Reshaping a nanobody against a DUF3828 domain-containing protein

The starting design is a 124-residue nanobody that meets its target, a DUF3828 domain-containing protein, with all three binding loops, CDR1, CDR2 and CDR3. All structures and binding effects described here are computed, not measured.

Target sequence: MRLNAIFLAMCFTVGGLSNALAAQTATELAKAFCQTRVEDNAAGTRNLLTPSLRDAVAEAENRNDAIAKANPDDKPPFGDGIPYQTYPDLAPVCEPGTVTDTDGRTLVEVSYKFPQTPEAGWTDRIAVLSTPEGWLIDDVLYEAPADQTEALTLRMVLESAFDD

Starting nanobody: DVQLVESGGGLVHPGGSLRLSCAASGRSFITHNMGWFRQAPGKDREFVAAIFFIGGRTYYADSVQGRFTISRDNDKNSVYLQMNSLKPEDTAVYYCAAQRGFYGTVTEEEYDYWGRGTQVTVSS

Backbone model:
């Protein structure tokens, strides 16, 4: 029996359909987020955010651009882009990890790994919400130093970047 | 008034230790990268250590790596420099500095706020 188009179309359709669906779990969302980070795809990352966080990012970008135009010789607060991750390094591997519920929020670990330099890796957490359109990212919790009790968050950085 | 105020300098014998503190006032620096720079007599000011506010990773000049430790306490709006195994070559005025921006730099010209400095003298 020759391979027919129905078998190949069914395999391709199943694969294509999985890629077209919104994230159905917190872990699926974290995997999609990780993919945008290893690809250095800030626009892709923005598409995974809740409307509230996306608006906060857009507002920060607009204010940053205005400062840059007014002060072309100075680096504006987000001259390196929006910090969706603790360190700017482009990790070749990013993997979702433990899902926890804490303080009324769902957190998913996202671990950045450098297979050739394992000590260079780090772990962030993303705060995620279930919505009718799927799971979305509502904040990024940066890696906390060992001697500090609280992680800084993307929302904190966006809120305070333009303070006097 | 925005101020960075260094303290903890002084005279110490070679091999000794000092802990420098930098207290910030007038605004929060929780979203700033913090650094220490030093200037020996007759020399240019040079980078010593930095701690980035996102993630708290640290950078050190090669000459102090393994001997100095930078840390911060966001609740006290403060940064510290633990200096161990001090050498006469560490004699300098030490400056605390703060840099706007989330992915930090060790480049002096990008630091926006500076303290007045504290003297460290390592001598017999």
């Amino acid at each position: 029996m020759r391979l027919n188009a129905i078998f190949l179309a069914m395999c391709f359709t199943v694969g294509g359909l999985s890629n077209a669906l919104a994230a159905q779990t917190a872990t699926e969302l974290a995997k999609a987020f990780c993919q945008t980070r290893v690809e250095d795809n800030a626009a892709g990352t923005r598409n995974l955010l809740t409307p509230s966080l996306r608006d906060a990012v857009a507002e920060a970008e607009n204010r940053n651009d205005a400062i840059a135009k007014a002060n072309p010789d100075d680096k504006p607060p987000f001259g390196d882009g929006i910090p969706y991750q603790t360190y700017p390094d482009l990790a070749p591997v990013c993997e979702p990890g433990t899902v926890t519920d804490t303080d009324g929020r769902t957190l998913v670990e996202v671990s950045y790994k450098f297979p050739q330099t394992p000590e260079a890796g780090w772990t962030d957490r993303i705060a995620v919400l279930s919505t009718p359109e799927g799971w979305l990212i509502d904040d990024v919790l940066y890696e906390a130093p060992a001697d500090q009790t609280e992680a800084l968050t993307l929302r904190m950085v966006l809120e305070s970047a333009f303070d006097d | 008034d925005v101020q960075l105020v260094e303290s903890g300098g002084g005279l110490v014998h070679p091999g000794g230790s000092l802990r420098l503190s930098c207290a910030a006032s007038g605004r929060s620096f929780i979203t700033h990268n913090m650094g220490w720079f030093r200037q020996a007599p007759g020399k240019d000011r040079e980078f010593v250590a930095a701690i980035f506010f996102i993630g708290g990773r640290t950078y050190y000049a090669d000459s102090v790596q393994g001997r100095f430790t930078i840390s911060r306490d966001n609740d006290k709006n403060s940064v510290y420099l633990q200096m161990n195994s001090l050498k006469p070559e560490d004699t300098a005025v030490y400056y605390c500095a703060a840099q706007r921006g989330f992915y930090g730099t060790v480049t002096e010209e990008e630091y926006d706020y500076w303290g007045r400095g504290t003297q460290v003298t390592v001598s017999s």

Residues are numbered sequentially along each chain, without an antibody scheme. In CDR1, Arg27, Ile30 and Thr31 reach the target's Asp164, Leu152 and Ser160, respectively. In CDR2, Phe53 and Ile54 cover a largely nonpolar patch, while the backbones of Gly55 and Arg57 hydrogen-bond to target Tyr87. In CDR3, Phe102 and Tyr103 lie against the target loop around Pro83. Each mutant is made from the running best and compared with it.

The CDR2 mutation G55S leaves predicted binding about the same. Glycine's backbone hydrogen bond to target Tyr87 gives way to serine packing against that residue, and binder Ile30 loses touch with target Leu152. The changes may roughly cancel, and the starting design remains the running best.

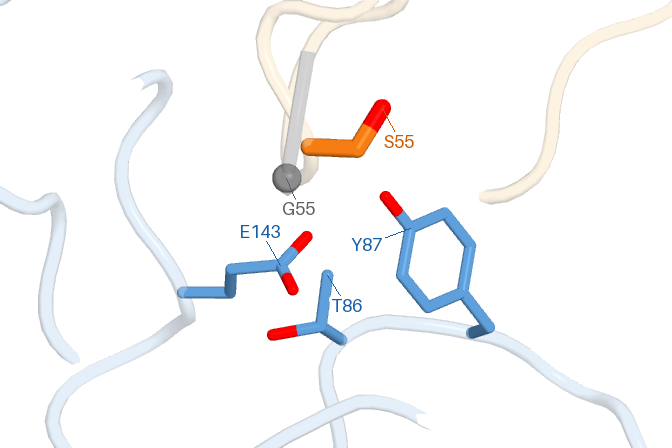
G55S beside target Thr86, Tyr87 and Glu143, with the old side chain in gray, the new one in orange and target residues in blue. Dashes in these pictures mark polar contacts in a single prediction; the discussion ignores those that don't recur across predictions.

R57I, also in CDR2, gives a poorer predicted binder. Besides its backbone bond, arginine lies against target Tyr87 and hydrogen-bonds to the backbone of target Ala120. The mutant cannot be placed reliably, but isoleucine's short, nonpolar side chain has no way to make the Ala120 bond.

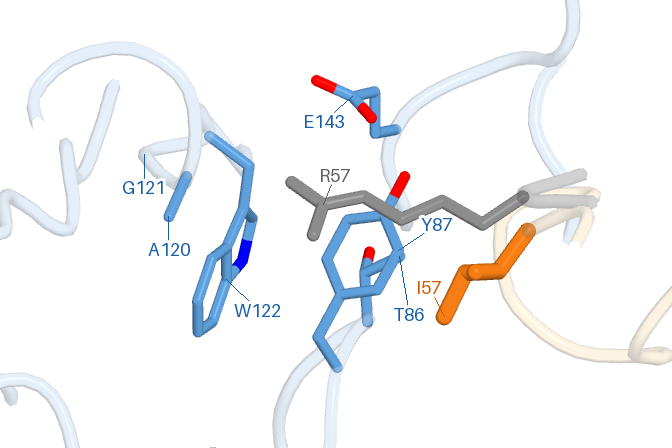
R57I near target Tyr87, Ala120 and Trp122.

With R57S, predicted affinity is again lower, and the binding geometry is uncertain. Serine is polar, so polarity alone seems insufficient. Together, the two replacements suggest that this site uses arginine's length, both to cover target Tyr87 and to carry a hydrogen-bond donor to Ala120. Arg57 stays.

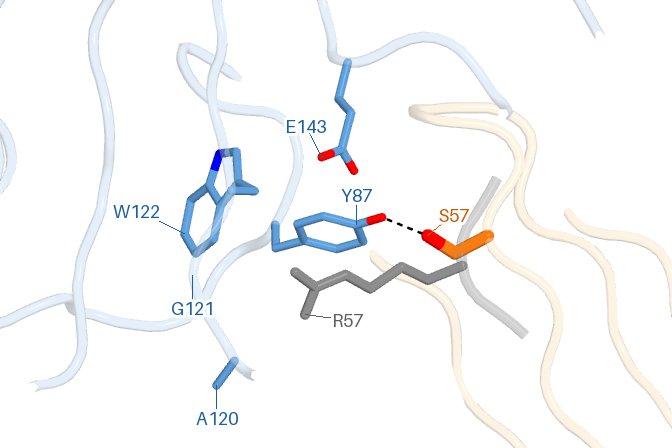
R57S with target Tyr87, Ala120 and Gly121.

The calculation disfavors I54H. This CDR2 isoleucine nestles against target Pro83, Thr86 and Tyr142. Histidine's wider, more polar ring may fit that space poorly, though there is no dependable model of the mutant to confirm it.

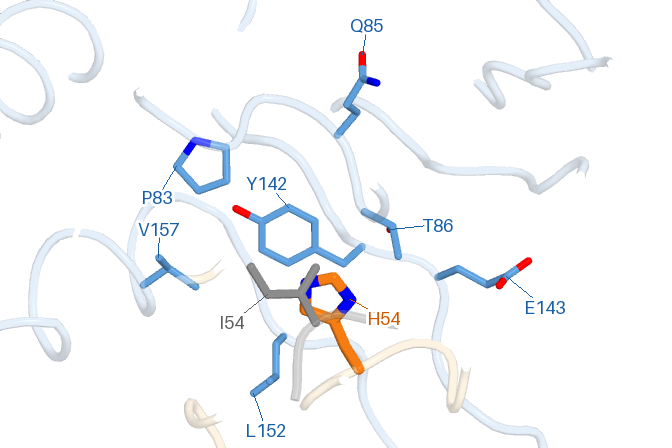
I54H among target Pro83, Thr86, Tyr142 and Leu152.

G55I makes predicted binding far weaker. Glycine brings the CDR2 backbone close enough to hydrogen-bond with target Tyr87, whereas the isoleucine mutant has no well-defined placement. Since serine is tolerated, the likely difficulty is the size or branching of the new side chain.

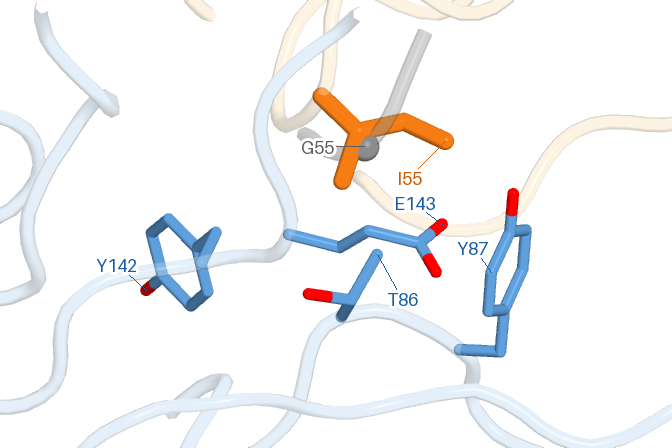
G55I next to target Thr86, Tyr87 and Tyr142.

In CDR1, R27W has little effect on predicted affinity. Arginine hydrogen-bonds to the backbone of Asp164, the target's terminal residue, which tryptophan only grazes. A bond to a chain end, often a mobile and water-exposed place, may be worth little. The mutation is not kept.

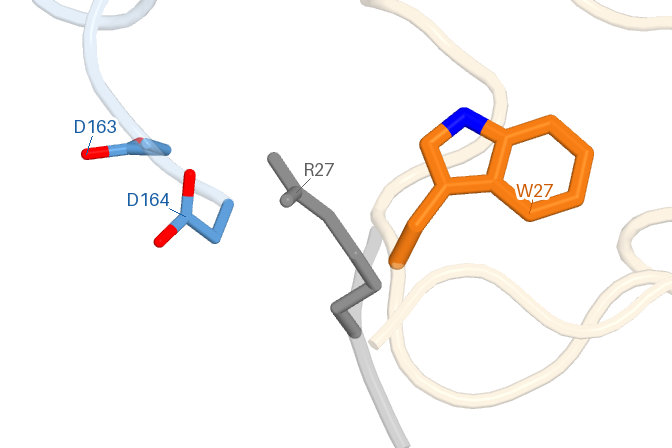
R27W beside target Asp163 and Asp164.

G55L yields a much poorer predicted binder. No trustworthy arrangement replaces the one in which glycine bonds to target Tyr87. Leucine branches farther from the backbone than isoleucine yet fares similarly, which points to bulk as the problem at this part of CDR2.

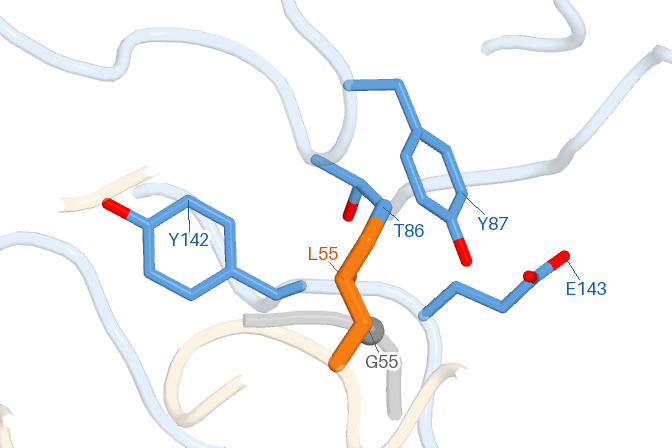
G55L near target Tyr87, Tyr142 and Glu143.

One position along, G56E lowers predicted affinity. The glycine only brushes target Tyr87 and Pro145, and the mutant's placement is unresolved, so contacts do not explain the loss. The loop may need glycine's compactness or its freedom to adopt unusual backbone angles. The starting design is still the running best.

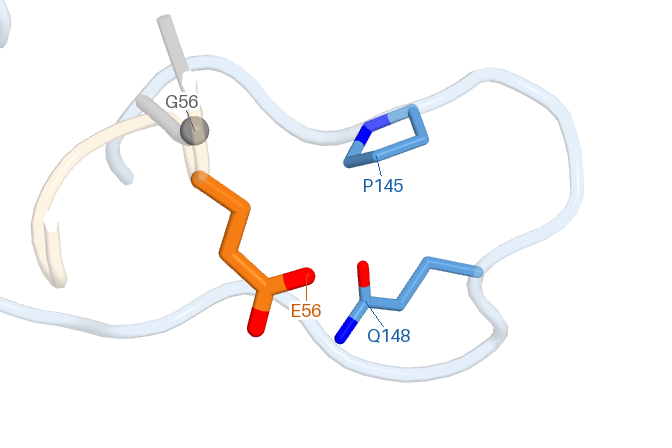
G56E with target Pro145 and Gln148.

Predicted binding is stronger with F102R, in CDR3. Phenylalanine rests on target Phe78 and Pro83. Arginine gives up Phe78 but keeps Pro83, adds packing against Asp80 and Pro88, and hydrogen-bonds to the target backbone at Gln85 and Thr86. Its own backbone also bonds to Asp80. This target loop appears to suit a side chain that can both lie along prolines and donate hydrogen bonds to backbone carbonyls, which a phenyl ring cannot do. The mutant becomes the running best.

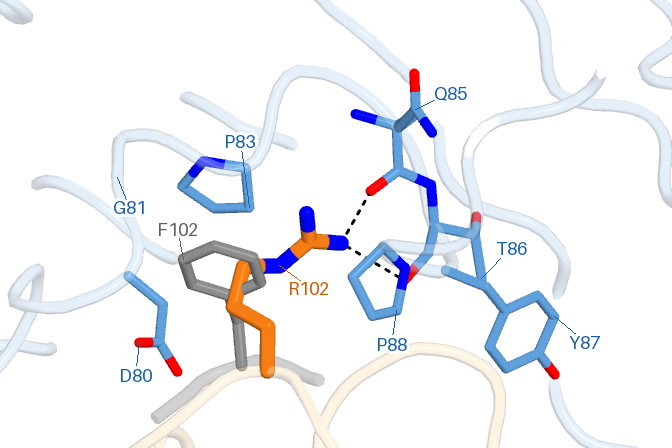
F102R, with the old binder laid onto the new pose, among target Asp80, Pro83, Gln85, Thr86 and Pro88.

Pairing I30L in CDR1 with Y103N in CDR3 leaves predicted affinity essentially level. Leucine keeps isoleucine's contact with target Ser160 but loses Leu152, and asparagine scarcely reaches target Asp80 and Pro88, where tyrosine packs. Binder Arg57 and Arg102 also lose their bonds to target Ala120 and Thr86, respectively. New hydrogen bonds from binder Arg27 and Ser28 to target Asp163 may compensate. Neither mutation is carried forward.

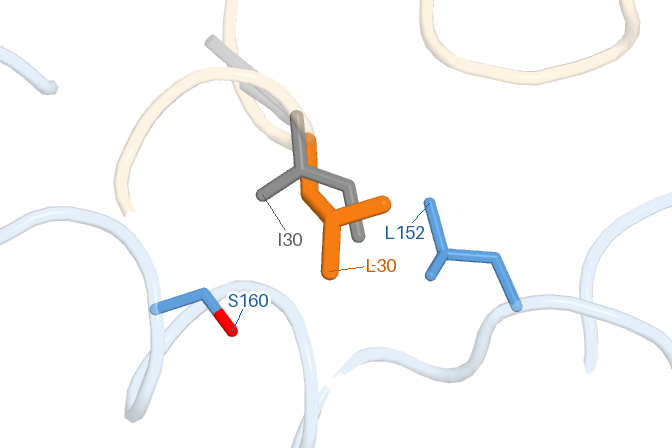
I30L beside target Leu152 and Ser160.

T105L, in CDR3, is favored by the calculation. Neither threonine nor leucine makes lasting contact with the target, so the effect is probably indirect, perhaps through the shape of the loop. Elsewhere, binder Thr31 gains packing against target Ser160, binder Phe52 meets target Pro88, and binder Glu110 forms a salt bridge with target Lys75. T105L joins F102R in the running best.

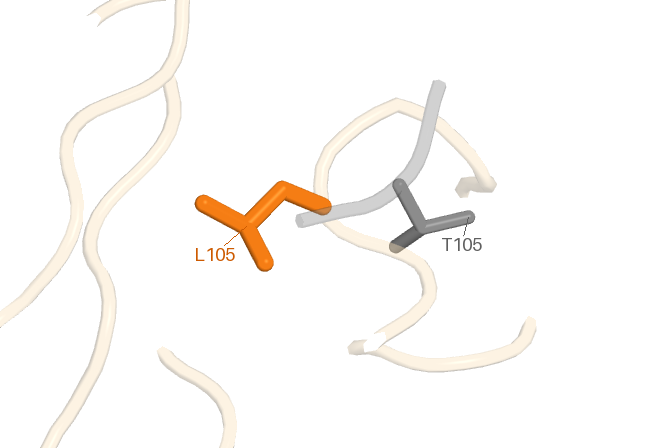
T105L, with no target residue near enough to be drawn.

The combination of F52L in CDR2 and Y103K in CDR3 is about as good a predicted binder as the running best. Both aromatic residues touch target Pro88, and both replacements let it go. Leucine still meets target Tyr87, while lysine retains packing on target Asp80 and adds hydrogen bonds from its backbone to target Lys75 and Asp80. Binder Arg57 loses its backbone bond to Tyr87. Gains and losses seem to balance, and the pair is set aside.

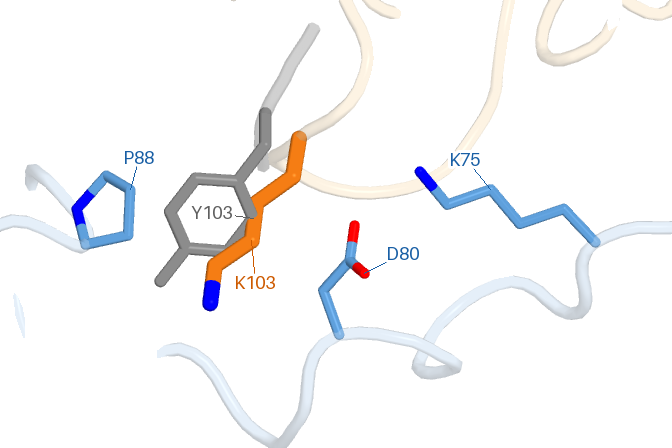
Y103K near target Lys75, Asp80 and Pro88.

When G55R and G56H are made together, predicted affinity is far lower. The two CDR2 glycines sit by target Tyr87, the first hydrogen-bonding to it and the second lightly touching it and Pro145. No reliable complex emerges for the mutant. The effects cannot be separated, but the result agrees with the earlier signs that this turn has little room for large side chains.

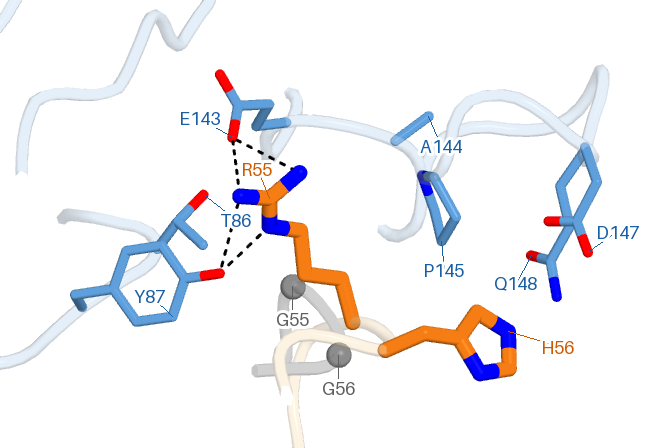
G55R and G56H by target Tyr87, Glu143, Pro145 and Gln148.

H32Y in CDR1 with I54G in CDR2 produces a better predicted binder. Position 32 has no persistent target contact as either histidine or tyrosine. At position 54, isoleucine's packing on target Pro83, Thr86 and Tyr142 is replaced by glancing contacts with Thr86, Tyr142, Glu143 and Leu152, and binder Gly55 loses its bond to target Tyr87. In exchange, binder Phe53 gains packing on target Pro83 and Leu152, and binder Ile30 reaches target Met156. Removing a side chain may let CDR2 settle so that Phe53 covers more of the nonpolar patch, an adjustment that histidine at 54 might obstruct. Neither mutation is tested alone, however, so the credit belongs to the pair, and both enter the running best.

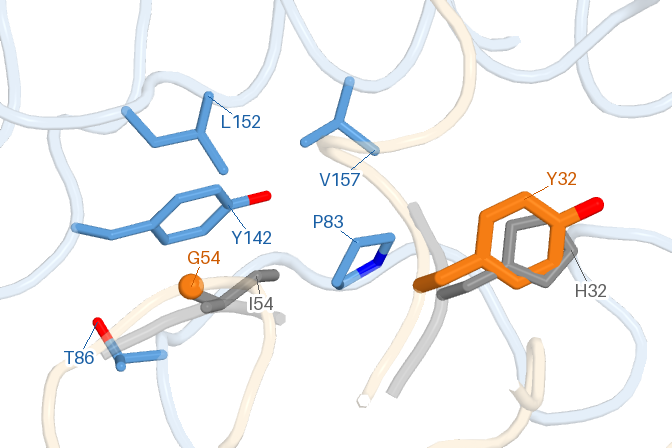
I54G and H32Y, with target Pro83, Thr86, Tyr142, Leu152 and Val157.

S28L in CDR1 with F52V in CDR2 is heavily disfavored by the calculation. In the running best, Ser28 fits against target Ala161 and Phe52 spans target Tyr87 and Pro88. The mutant's position on the target is too uncertain to interpret. Leucine may crowd the helix at Ala161, or valine may be too short to reach Tyr87, which both phenylalanine and leucine do from position 52. Neither mutation is kept.

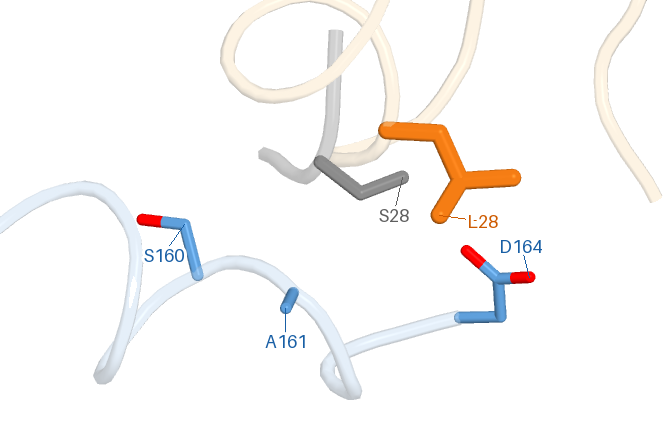
S28L beside target Ser160, Ala161 and Asp164.

The best design overall carries H32Y, I54G, F102R and T105L, and its predicted binding is far stronger than that of the start, with a confidently modelled interface.

Final nanobody: DVQLVESGGGLVHPGGSLRLSCAASGRSFITYNMGWFRQAPGKDREFVAAIFFGGGRTYYADSVQGRFTISRDNDKNSVYLQMNSLKPEDTAVYYCAAQRGRYGLVTEEEYDYWGRGTQVTVSS

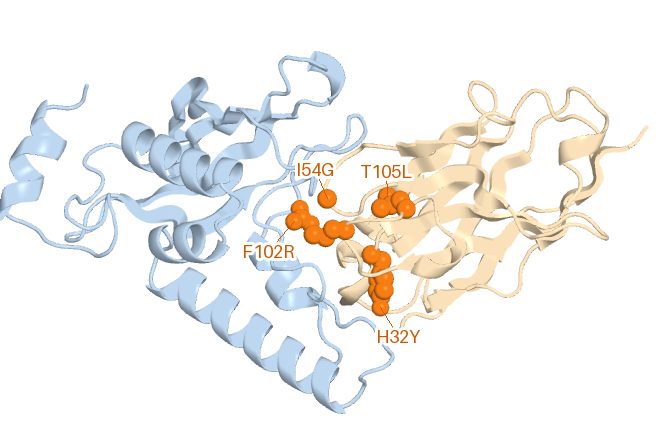
The whole final complex, with the target in pale blue, the binder in pale orange and the side chains that differ from the start as orange spheres.

Against this target, the predictions favor a binder that grips the loop from Asp80 to Asp89 with both packing and hydrogen bonds. Arginine suits binder positions 57 and 102, where its long stem lies against tyrosine or proline and its tip reaches the target backbone. In the final model, Arg57 also forms a salt bridge with target Asp89. Binder Phe52 and Tyr103 add packing around target Pro88, although leucine and lysine together can stand in for them. The nonpolar side chains of binder Ile30 and Phe53 cover target Leu152, Met156 and Val157, while binder Arg27 and Glu110 pair with the opposite charges of target Asp164 and Lys75.

The predictions also favor leucine at binder position 105, away from direct contact, and glycine at 54 together with tyrosine at 32. They prefer a compact CDR2 turn, with glycine or serine at 55 and glycine at 56. The changes they disfavor are bulky residues at 55, glutamate at 56, histidine at 54, shorter replacements for Arg57, and leucine at 28 combined with valine at 52.